Stepwise mutation of a nanobody designed against the Aerococcus repressor GlcR

Target, the HTH-type transcriptional repressor GlcR from Aerococcus: MYQEERLSIIMKELKDKGRLTAKEMTAALEVSRDTVRRDFNLLEDQGVAHRTHGGLILPKQMPVIAPYQRRSKQSTQAKRAIAQGAKKFLQKGGFYFFDVSTVVSQLAQISEGSMTVYSHSLDNALIFSDKEGVDFNLLGGKYYSKNRFFSNLDTLKQLDQLYFDVAFIGAAGLKSGKISYDDQADCQVKEVVINNSHTIVLLAEAEKFQQSGHYQAGNLEEIDYLITTQAPEAIKKIDGLEVIETDRKEEDHDASSD

Starting nanobody (VHH): EVQLVESGGGVVQPGGSLRLSCAASGFTFIPPIMYWYRQAAGIERELIASILDMGWTVYVDSVKGRFTISRDNSENTMYLQMNSLRAEDTGLYYCTAKERYFIGEYEYINLYWGQGTLVTVSS

Structure prediction before any mutation:
């Protein structure tokens, strides 16, 4: 296996897991531990990862290449299943907020019919620009390139004057039922949207229940519907929250063979 | 004062039907979402169906196709038509209503619960 192929596999695994050990990559790539350590050093020298004792982690500040685009290319099958489960909340003439989220953008991709949409997401703007019958409204402001969204004080004031039929929101983390985000400006948008929506539908992949961002926008008790592939039992017991578990198909069998 | 009163519970054979009602009173505005929960003996209560004031409905898989939730907003009453009843449907059925209200600029959420109506499915 050539070095470029190894580096590609290492970075794919690092992006998926957030951290790696030299031991696990030595086993996975079937090369010497010294070979893996040289590969790790090369990735750190390139600024795309940080060395740890015996391993590798993603840097706190991602490389100039947009992290959102890399996340949006990962595991599309679970995202599609979650987005399909959310389609029932789209009706002709509805008035919606679409969050900056790779799963919510998947819903935007598959959405059809006439509707009014507000979003602060660059990617949702691109998706909806090609959709006939959608009255799309980009909430502007300062551009935040890491997660590809816009916001400022005027954005928050505009949102506070709106009332959505349905808000489709994502999360960076849902650990302990706390809805959290990595960017304070994005968290502030969600705080307003949660208060200004008739129905709030949260779309999240299962791993979000083990993750936490730095800024809390609320708790799952404030949400009406949670759409995911698998939720912890404690989350399913939250009164007033309806958990919709979508069928991701039987990929566990196929994944074990890969 | 907010009150939710369930009725229509009873004893029925497997394969039978029951229709539950929930009369809601004391709300300033009709609740945006109402729910049916059920609780079997020794088990925590579970949400089984919801209905929005716009008429949208969501069901858990175990009752899909057998149960139908509906509401009459003019009388502020919710219904659950239960068909093809099974032994595992036995339990105490609760009506729940979500109210959103504002104090100043802050939105607050309350859940109101009825006392429940007992459904027994036995041969």
């Amino acid at each position: 296996m050539y070095q470029e192929e190894r580096l590609s596999i290492i970075m794919k695994e690092l992006k998926d897991k957030g951290r790696l050990t030299a031991k696990e990559m030595t086993a996975a790539l079937e090369v010497s531990r010294d070979t893996v350590r040289r590969d790790f050093n090369l990735l750190e020298d390139q600024g795309v990862a940080h060395r740890t004792h015996g391993g590798l982690i993603l840097p706190k500040q991602m490389p100039v290449i947009a992290p959102y685009q890399r996340r949006s290319k990962q595991s599309t099958q679970a995202k599609r299943a979650i987005a399909q489960g959310a389609k029932k909340f789209l009706q002709k003439g509805g008035f919606y907020f679409f969050d900056v989220s790779t799963v919510v953008s998947q819903l935007a991709q598959i959405s059809e019919g006439s509707m009014t949409v507000y979003s602060h997401s660059l990617d949702n703007a691109l998706i909806f620009s090609d959709k006939e019958g959608v009255d799309f409204n980009l909430l502007g402001g300062k551009y935040y390139s890491k997660n590809r969204f816009f916001s400022n004080l005027d954005t928050l004031k505009q949102l506070d004057q709106l009332y959505f039929d349905v808000a489709f929101i994502g999360a960076a983390g849902l650990k302990s039922g706390k809805i959290s985000y990595d960017d304070q400006a994005d968290c502030q948008v969600k705080e307003v949207v949660i208060n200004n929506s008739h129905t709030i539908v949260l779309l999240a992949e299962a791993e979000k229940f083990q993750q936490s961002g730095h800024y809390q926008a609320g708790n799952l008790e404030e949400i009406d519907y949670l759409i995911t592939t698998q939720a912890p039992e404690a989350i399913k017991k939250i009164d007033g929250l309806e958990v919709i578990e979508t069928d991701r198909k039987e990929e566990d069998h196929d994944a074990s063979s890969d | 004062e907010v009150q939710l009163v369930e009725s229509g519970g009873g004893v029925v054979q497997p394969g039978g039907s029951l229709r539950l009602s929930c009369a809601a009173s004391g709300f300033t505005f009709i609740p945006p979402i109402m729910y049916w929960y059920r609780q079997a003996a020794g088990i925590e209560r579970e949400l089984i169906a919801s209905i929005l004031d716009m008429g949208w409905t969501v069901y858990v898989d175990s009752v899909k196709g057998r149960f139908t939730i509906s509401r009459d907003n003019s009388e502020n009453t919710m219904y659950l038509q239960m068909n093809s009843l099974r032994a595992e449907d036995t339990g105490l059925y609760y009506c729940t209503a979500k109210e959103r209200y504002f104090i100043g600029e802050y939105e607050y959420i309350n859940l109101y619960w009825g006392q429940g109506t007992l459904v027994t499915v036995s041969s």

The site on GlcR centred on the loop residues H198, D224, D239 and G240 and the strand residues Y225, E242 and I244. In the starting model, nanobody Y35, Y37 and K98 hydrogen-bonded to the backbone of target G240. Salt bridges joined nanobody K98 and R100 to target D224, and nanobody R45 to target D239. CDR2 lay across the strand residues and reached target Q91.

All structures were computed, and each change in binding was judged from a structure prediction model's assessment of the interface, with nothing measured experimentally. Residues were numbered sequentially along each chain, not by an antibody scheme. Each step mutated the best design so far, called the incumbent, and was compared with it.

1. L111V, in CDR3, was predicted to be strongly deleterious. In the starting design, nanobody L111 rested against target D239 and G240, the loop also held by several of the nanobody's polar contacts. With valine, the nanobody could not be placed reliably on the target, so there were no new contacts to interpret. Valine is one carbon shorter than leucine and branches next to the backbone, and it may have been unable to cover the loop in the same way. The starting design remained the incumbent.

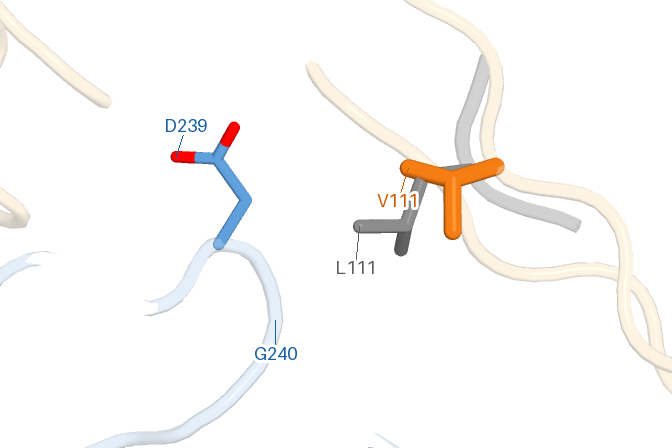
L111V laid onto the earlier design's pose beside target D239 and G240, with the old side chain in gray, the new one in orange and target residues in blue. Each close-up shows one of several predicted models, with close polar atoms joined by dashes; the text counts only contacts that most of the models share.

2. F102W and E107S were introduced together in CDR3, and the modelled interface improved. Nanobody F102 had only grazed target N195, whereas the larger W102 packed against target Y163 and hydrogen-bonded to the N195 backbone. Tryptophan offers a ring NH that phenylalanine lacks. Nanobody E107 had made marginal contact with target I194 to S197. The smaller S107 settled against N195 and hydrogen-bonded to it, while its backbone bonded to target K23 and N195. These gains apparently outweighed the loss of a hydrogen bond from nanobody R100 to the backbone of target H198, although neither mutation could be credited alone. Both were carried forward.

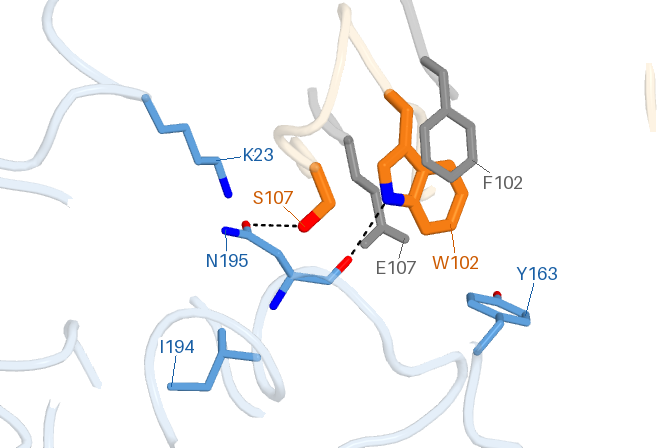
F102W and E107S with target K23, Y163, I194 and N195, the old binder laid onto the new pose.

3. M54N, in CDR2, was expected to help. Nanobody M54 had brushed target Q91, and N54 made no consistent contact with the target at this step, so the contacts did not explain the gain. One possibility was that a small polar residue suited this loop position better than a long hydrophobic one with little to pack against. The variant became the incumbent.

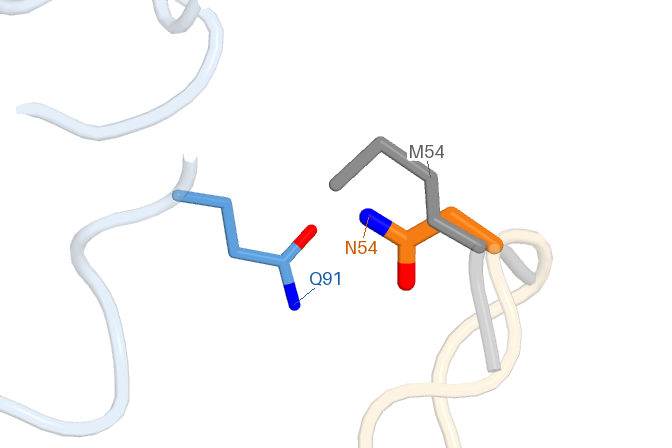
M54N shown with target Q91.

4. L111V was made again, now alongside N54, W102 and S107, and the modelled interface deteriorated sharply. Leucine still lay against target D239 and G240 in the incumbent, and valine again yielded no dependable binding arrangement. The gains elsewhere had evidently not made this position more tolerant, and L111 was kept.

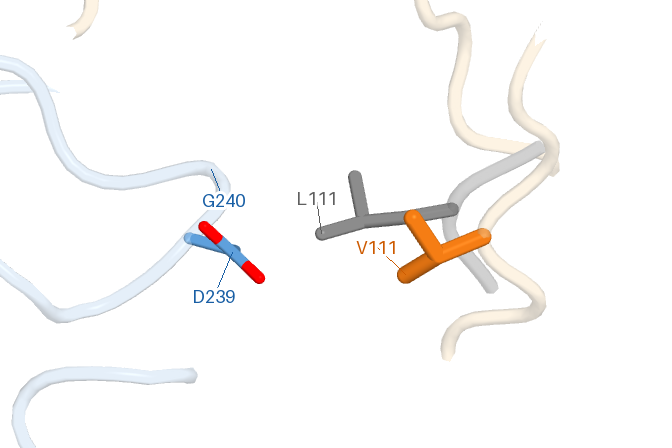
L111V superimposed on the earlier design's pose, with target D239 and G240.

5. The CDR2 mutation S50P was expected to hurt severely. Nanobody S50 had formed hydrogen bonds with both Y225 and E242 of the target, and the proline variant had no well-defined position on GlcR. Proline has neither a hydroxyl nor a backbone NH, and its ring restricts the main chain. The loss could therefore have reflected the missing bonds, a distortion at the base of CDR2, or both. The mutation was discarded.

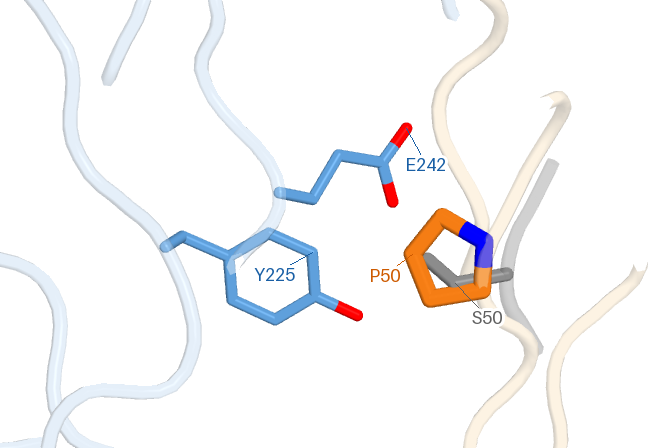
S50P laid onto the earlier design's pose, with target Y225 and E242.

6. Y106R, in CDR3, was predicted to be highly deleterious. Tyrosine and arginine each made only glancing contact with target N195, so the contacts gave no reason for so large an effect. A flexible positive side chain might have altered the conformation of CDR3 or met unfavorable charge on the target, but this was conjecture. The incumbent retained Y106.

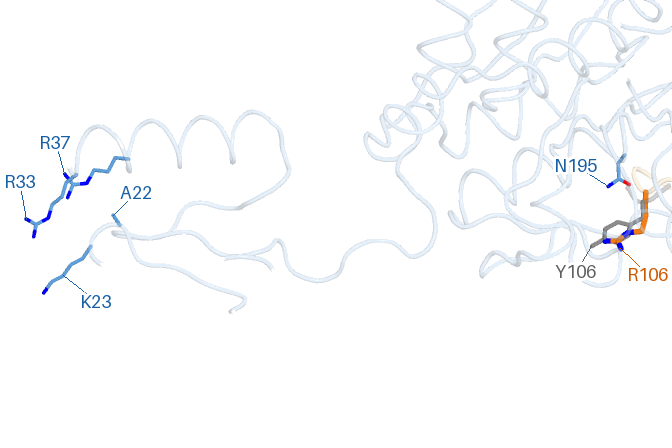
Y106R with target A22, K23, R33, R37 and N195.

7. With L111I, the modelled interface deteriorated greatly. The packing of nanobody L111 against target D239 and G240 gave way to an uncertain placement of the whole binder, as it had with valine. Isoleucine matches leucine in size and is similarly hydrophobic, but it shares valine's branch at the beta carbon. Together, these variants suggested that the position depended on side-chain shape, and that hydrophobic bulk was not enough. Leucine stayed.

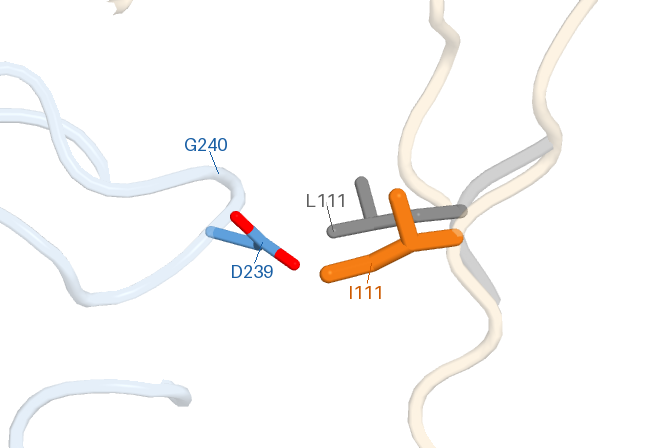
L111I beside target D239 and G240.

8. V58A, in CDR2, was predicted to be severely deleterious. Nanobody V58 had packed against three target strand residues, Y225, E242 and I244. The alanine variant adopted a different pose, in which A58 only skimmed target L153, L156 and Q188. A single methyl group was probably too small to fill the space over the strands, and the shift suggested that this packing helped to position the nanobody. The variant was not retained.

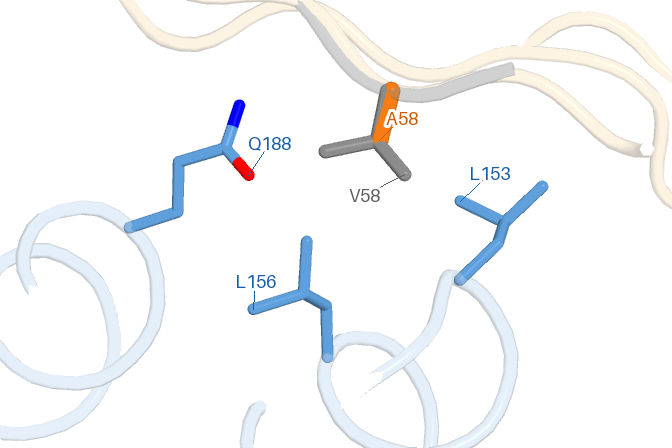
V58A with target L153, L156 and Q188, the old binder laid onto the new pose.

9. Y106W was expected to hurt, though less than arginine at the same position. Like tyrosine, tryptophan scarcely reached target N195. The backbone of neighboring nanobody E105 gained a hydrogen bond to N195, yet the design still ranked lower, an outcome the contacts did not account for. Keeping an aromatic ring was thus insufficient, perhaps because the larger indole fitted the loop less well. The incumbent was unchanged.

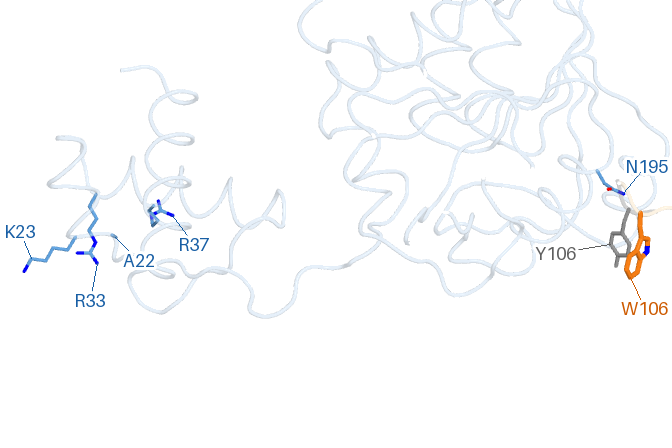
Y106W with target A22, K23, R33, R37 and N195.

10. W56I, in CDR2, was predicted to be strongly beneficial. In the incumbent, nanobody W56 lay against target F89 and Q91. Isoleucine preserved both contacts and added packing against target K88. A compact aliphatic side chain may have fitted between the phenylalanine ring and the hydrocarbon stem of the lysine more snugly than a broad, flat indole. Here the smaller residue reached more target residues, and I56 was carried forward.

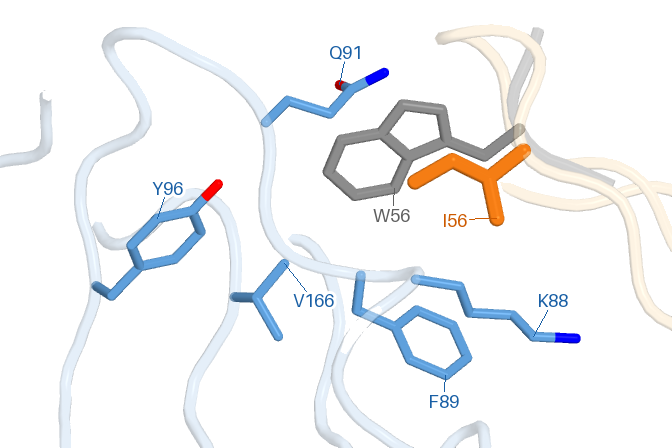
W56I with target K88, F89, Q91, Y96 and V166.

11. The CDR3 pair E105A and Y106I was predicted to be neutral. Both nanobody positions had only fleeting contact with target N195, before and after mutation. Nanobody V58 picked up packing against target F89, with no overall advantage. Neither the charge at 105 nor the ring at 106 appeared essential in this combination, although opposing effects of the two mutations could not be excluded. The pair was not adopted.

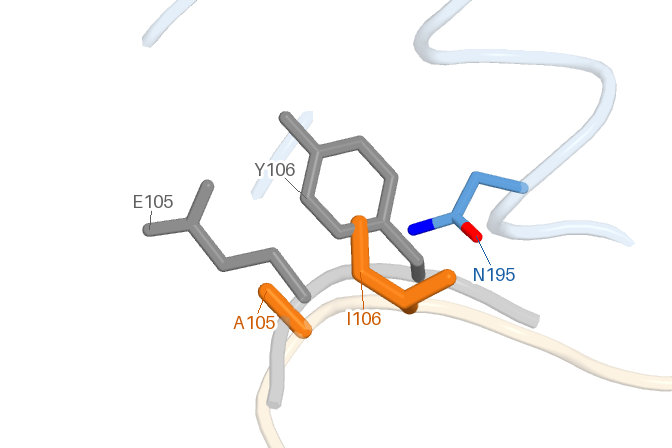
E105A and Y106I shown with target N195.

12. When V58A was combined with Y59R, the modelled interface deteriorated. The packing of nanobody V58 against target Y225, E242 and I244 dwindled to faint contacts with K88, Y225 and E242. Nanobody position 59 stayed at the fringe of target E242, and the arginine formed no salt bridge with it. The backbone of nanobody T57 gained a hydrogen bond to target K88. Lost valine packing was the likeliest cause of the decline. The penalty was milder than in step 8, but the background now included I56, so the difference could not be assigned to Y59R. Neither mutation was kept.

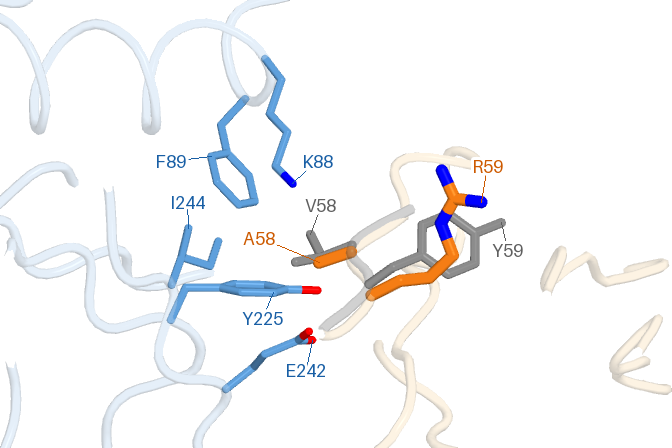
V58A and Y59R with target K88, F89, Y225, E242 and I244.

13. V58N and S107L together were expected to hurt. Nanobody N58 hydrogen-bonded to target K88 and E242 and still packed against E242 and I244, but it lost valine's contact with Y225. In CDR3, L107 leaned on target N195 without the side-chain and backbone hydrogen bonds that serine had made. One position thus became polar while the other became hydrophobic, and either exchange could have been responsible. The incumbent kept V58 and S107.

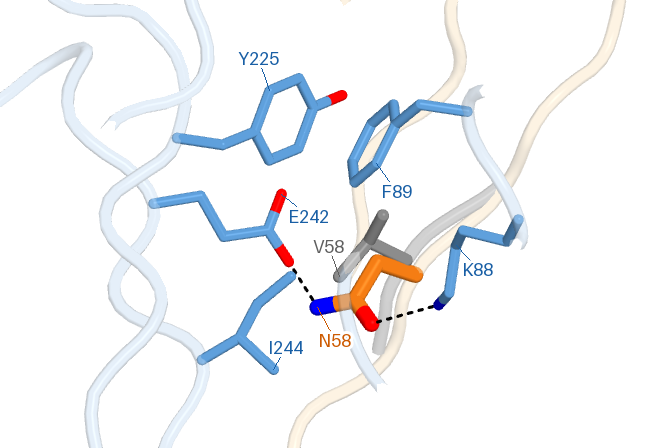
V58N with target K88, F89, Y225, E242 and I244.

14. Y106T with L111R was predicted to be strongly deleterious. Nanobody T106 lost even the light contact that tyrosine had made with target N195, and R111 only grazed target D239 and G240, where leucine had packed. Nanobody K98 also stopped packing against target G240, R100 lost its salt bridge to target D224, and I109 left target E222. Arginine brought no salt bridge to D239 in return. The wider loosening of CDR3 was consistent with the earlier sensitivity of L111, though a contribution from Y106T remained possible. Both mutations were dropped.

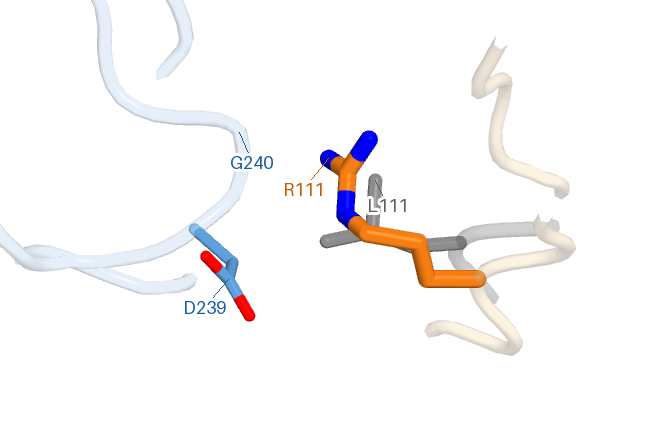
L111R beside target D239 and G240.

15. P32H, in CDR1, left the modelled interface about as good as before. Nanobody P32 had rested against target H198. Histidine maintained that packing and added a hydrogen bond to the H198 backbone, while nanobody R100 regained its own bond to that backbone. The extra bonds gave no net benefit, possibly because they were offset by the cost of removing water or of losing proline's rigidity. P32 was retained.

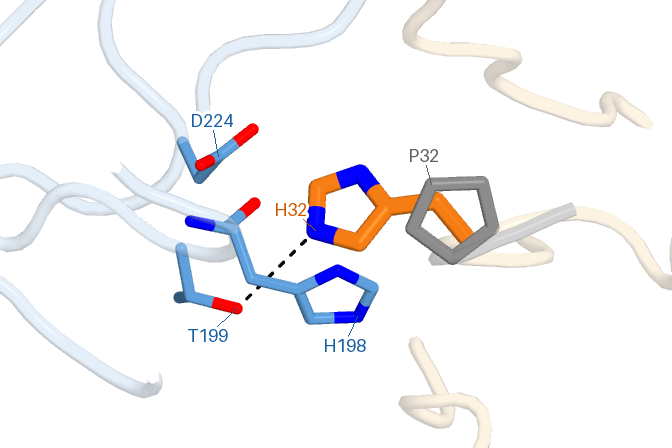
P32H with target H198, T199 and D224.

The best design overall was the incumbent from step 10, which carried M54N, W56I, F102W and E107S. Its interface was predicted with confidence and ranked far above that of the starting design.

Final nanobody: EVQLVESGGGVVQPGGSLRLSCAASGFTFIPPIMYWYRQAAGIERELIASILDNGITVYVDSVKGRFTISRDNSENTMYLQMNSLRAEDTGLYYCTAKERYWIGEYSYINLYWGQGTLVTVSS

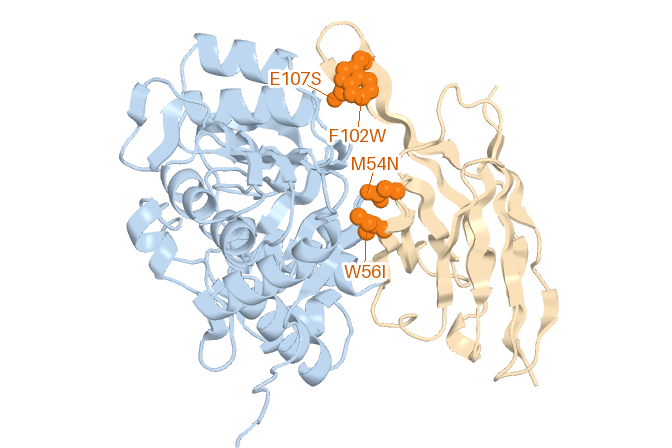
The whole final complex, with the target in pale blue, the binder in pale orange and the side chains that differ from the start as orange spheres.

Against this site on GlcR, the predictions favored close packing on the D239–G240 loop and on the strand residues Y225, E242 and I244. The loop was best served by leucine at nanobody position 111, and the strands by valine at 58 together with the small, hydrogen-bonding serine at 50. Around these, the final model kept nanobody Y35, Y37 and K98 bonded to the G240 backbone, K98 and R100 paired with target D224, and R45 paired with target D239, although those nanobody residues were never varied.

At the edges of the site, the predictions favored compact, hydrophobic isoleucine at nanobody position 56, against target K88, F89 and Q91, and polar asparagine at 54, which hydrogen-bonded to Q91 in the final model. They also favored the pairing of tryptophan at 102 with serine at 107, which engaged target Y163 and N195. They disfavored beta-branched residues at 111, proline at 50, alanine at 58, and arginine or tryptophan at 106, as well as the combinations containing R111 or N58 with L107. Added hydrogen bonds did not by themselves ensure better predicted binding, and the best-ranked designs preserved the central packing while improving the fit around it.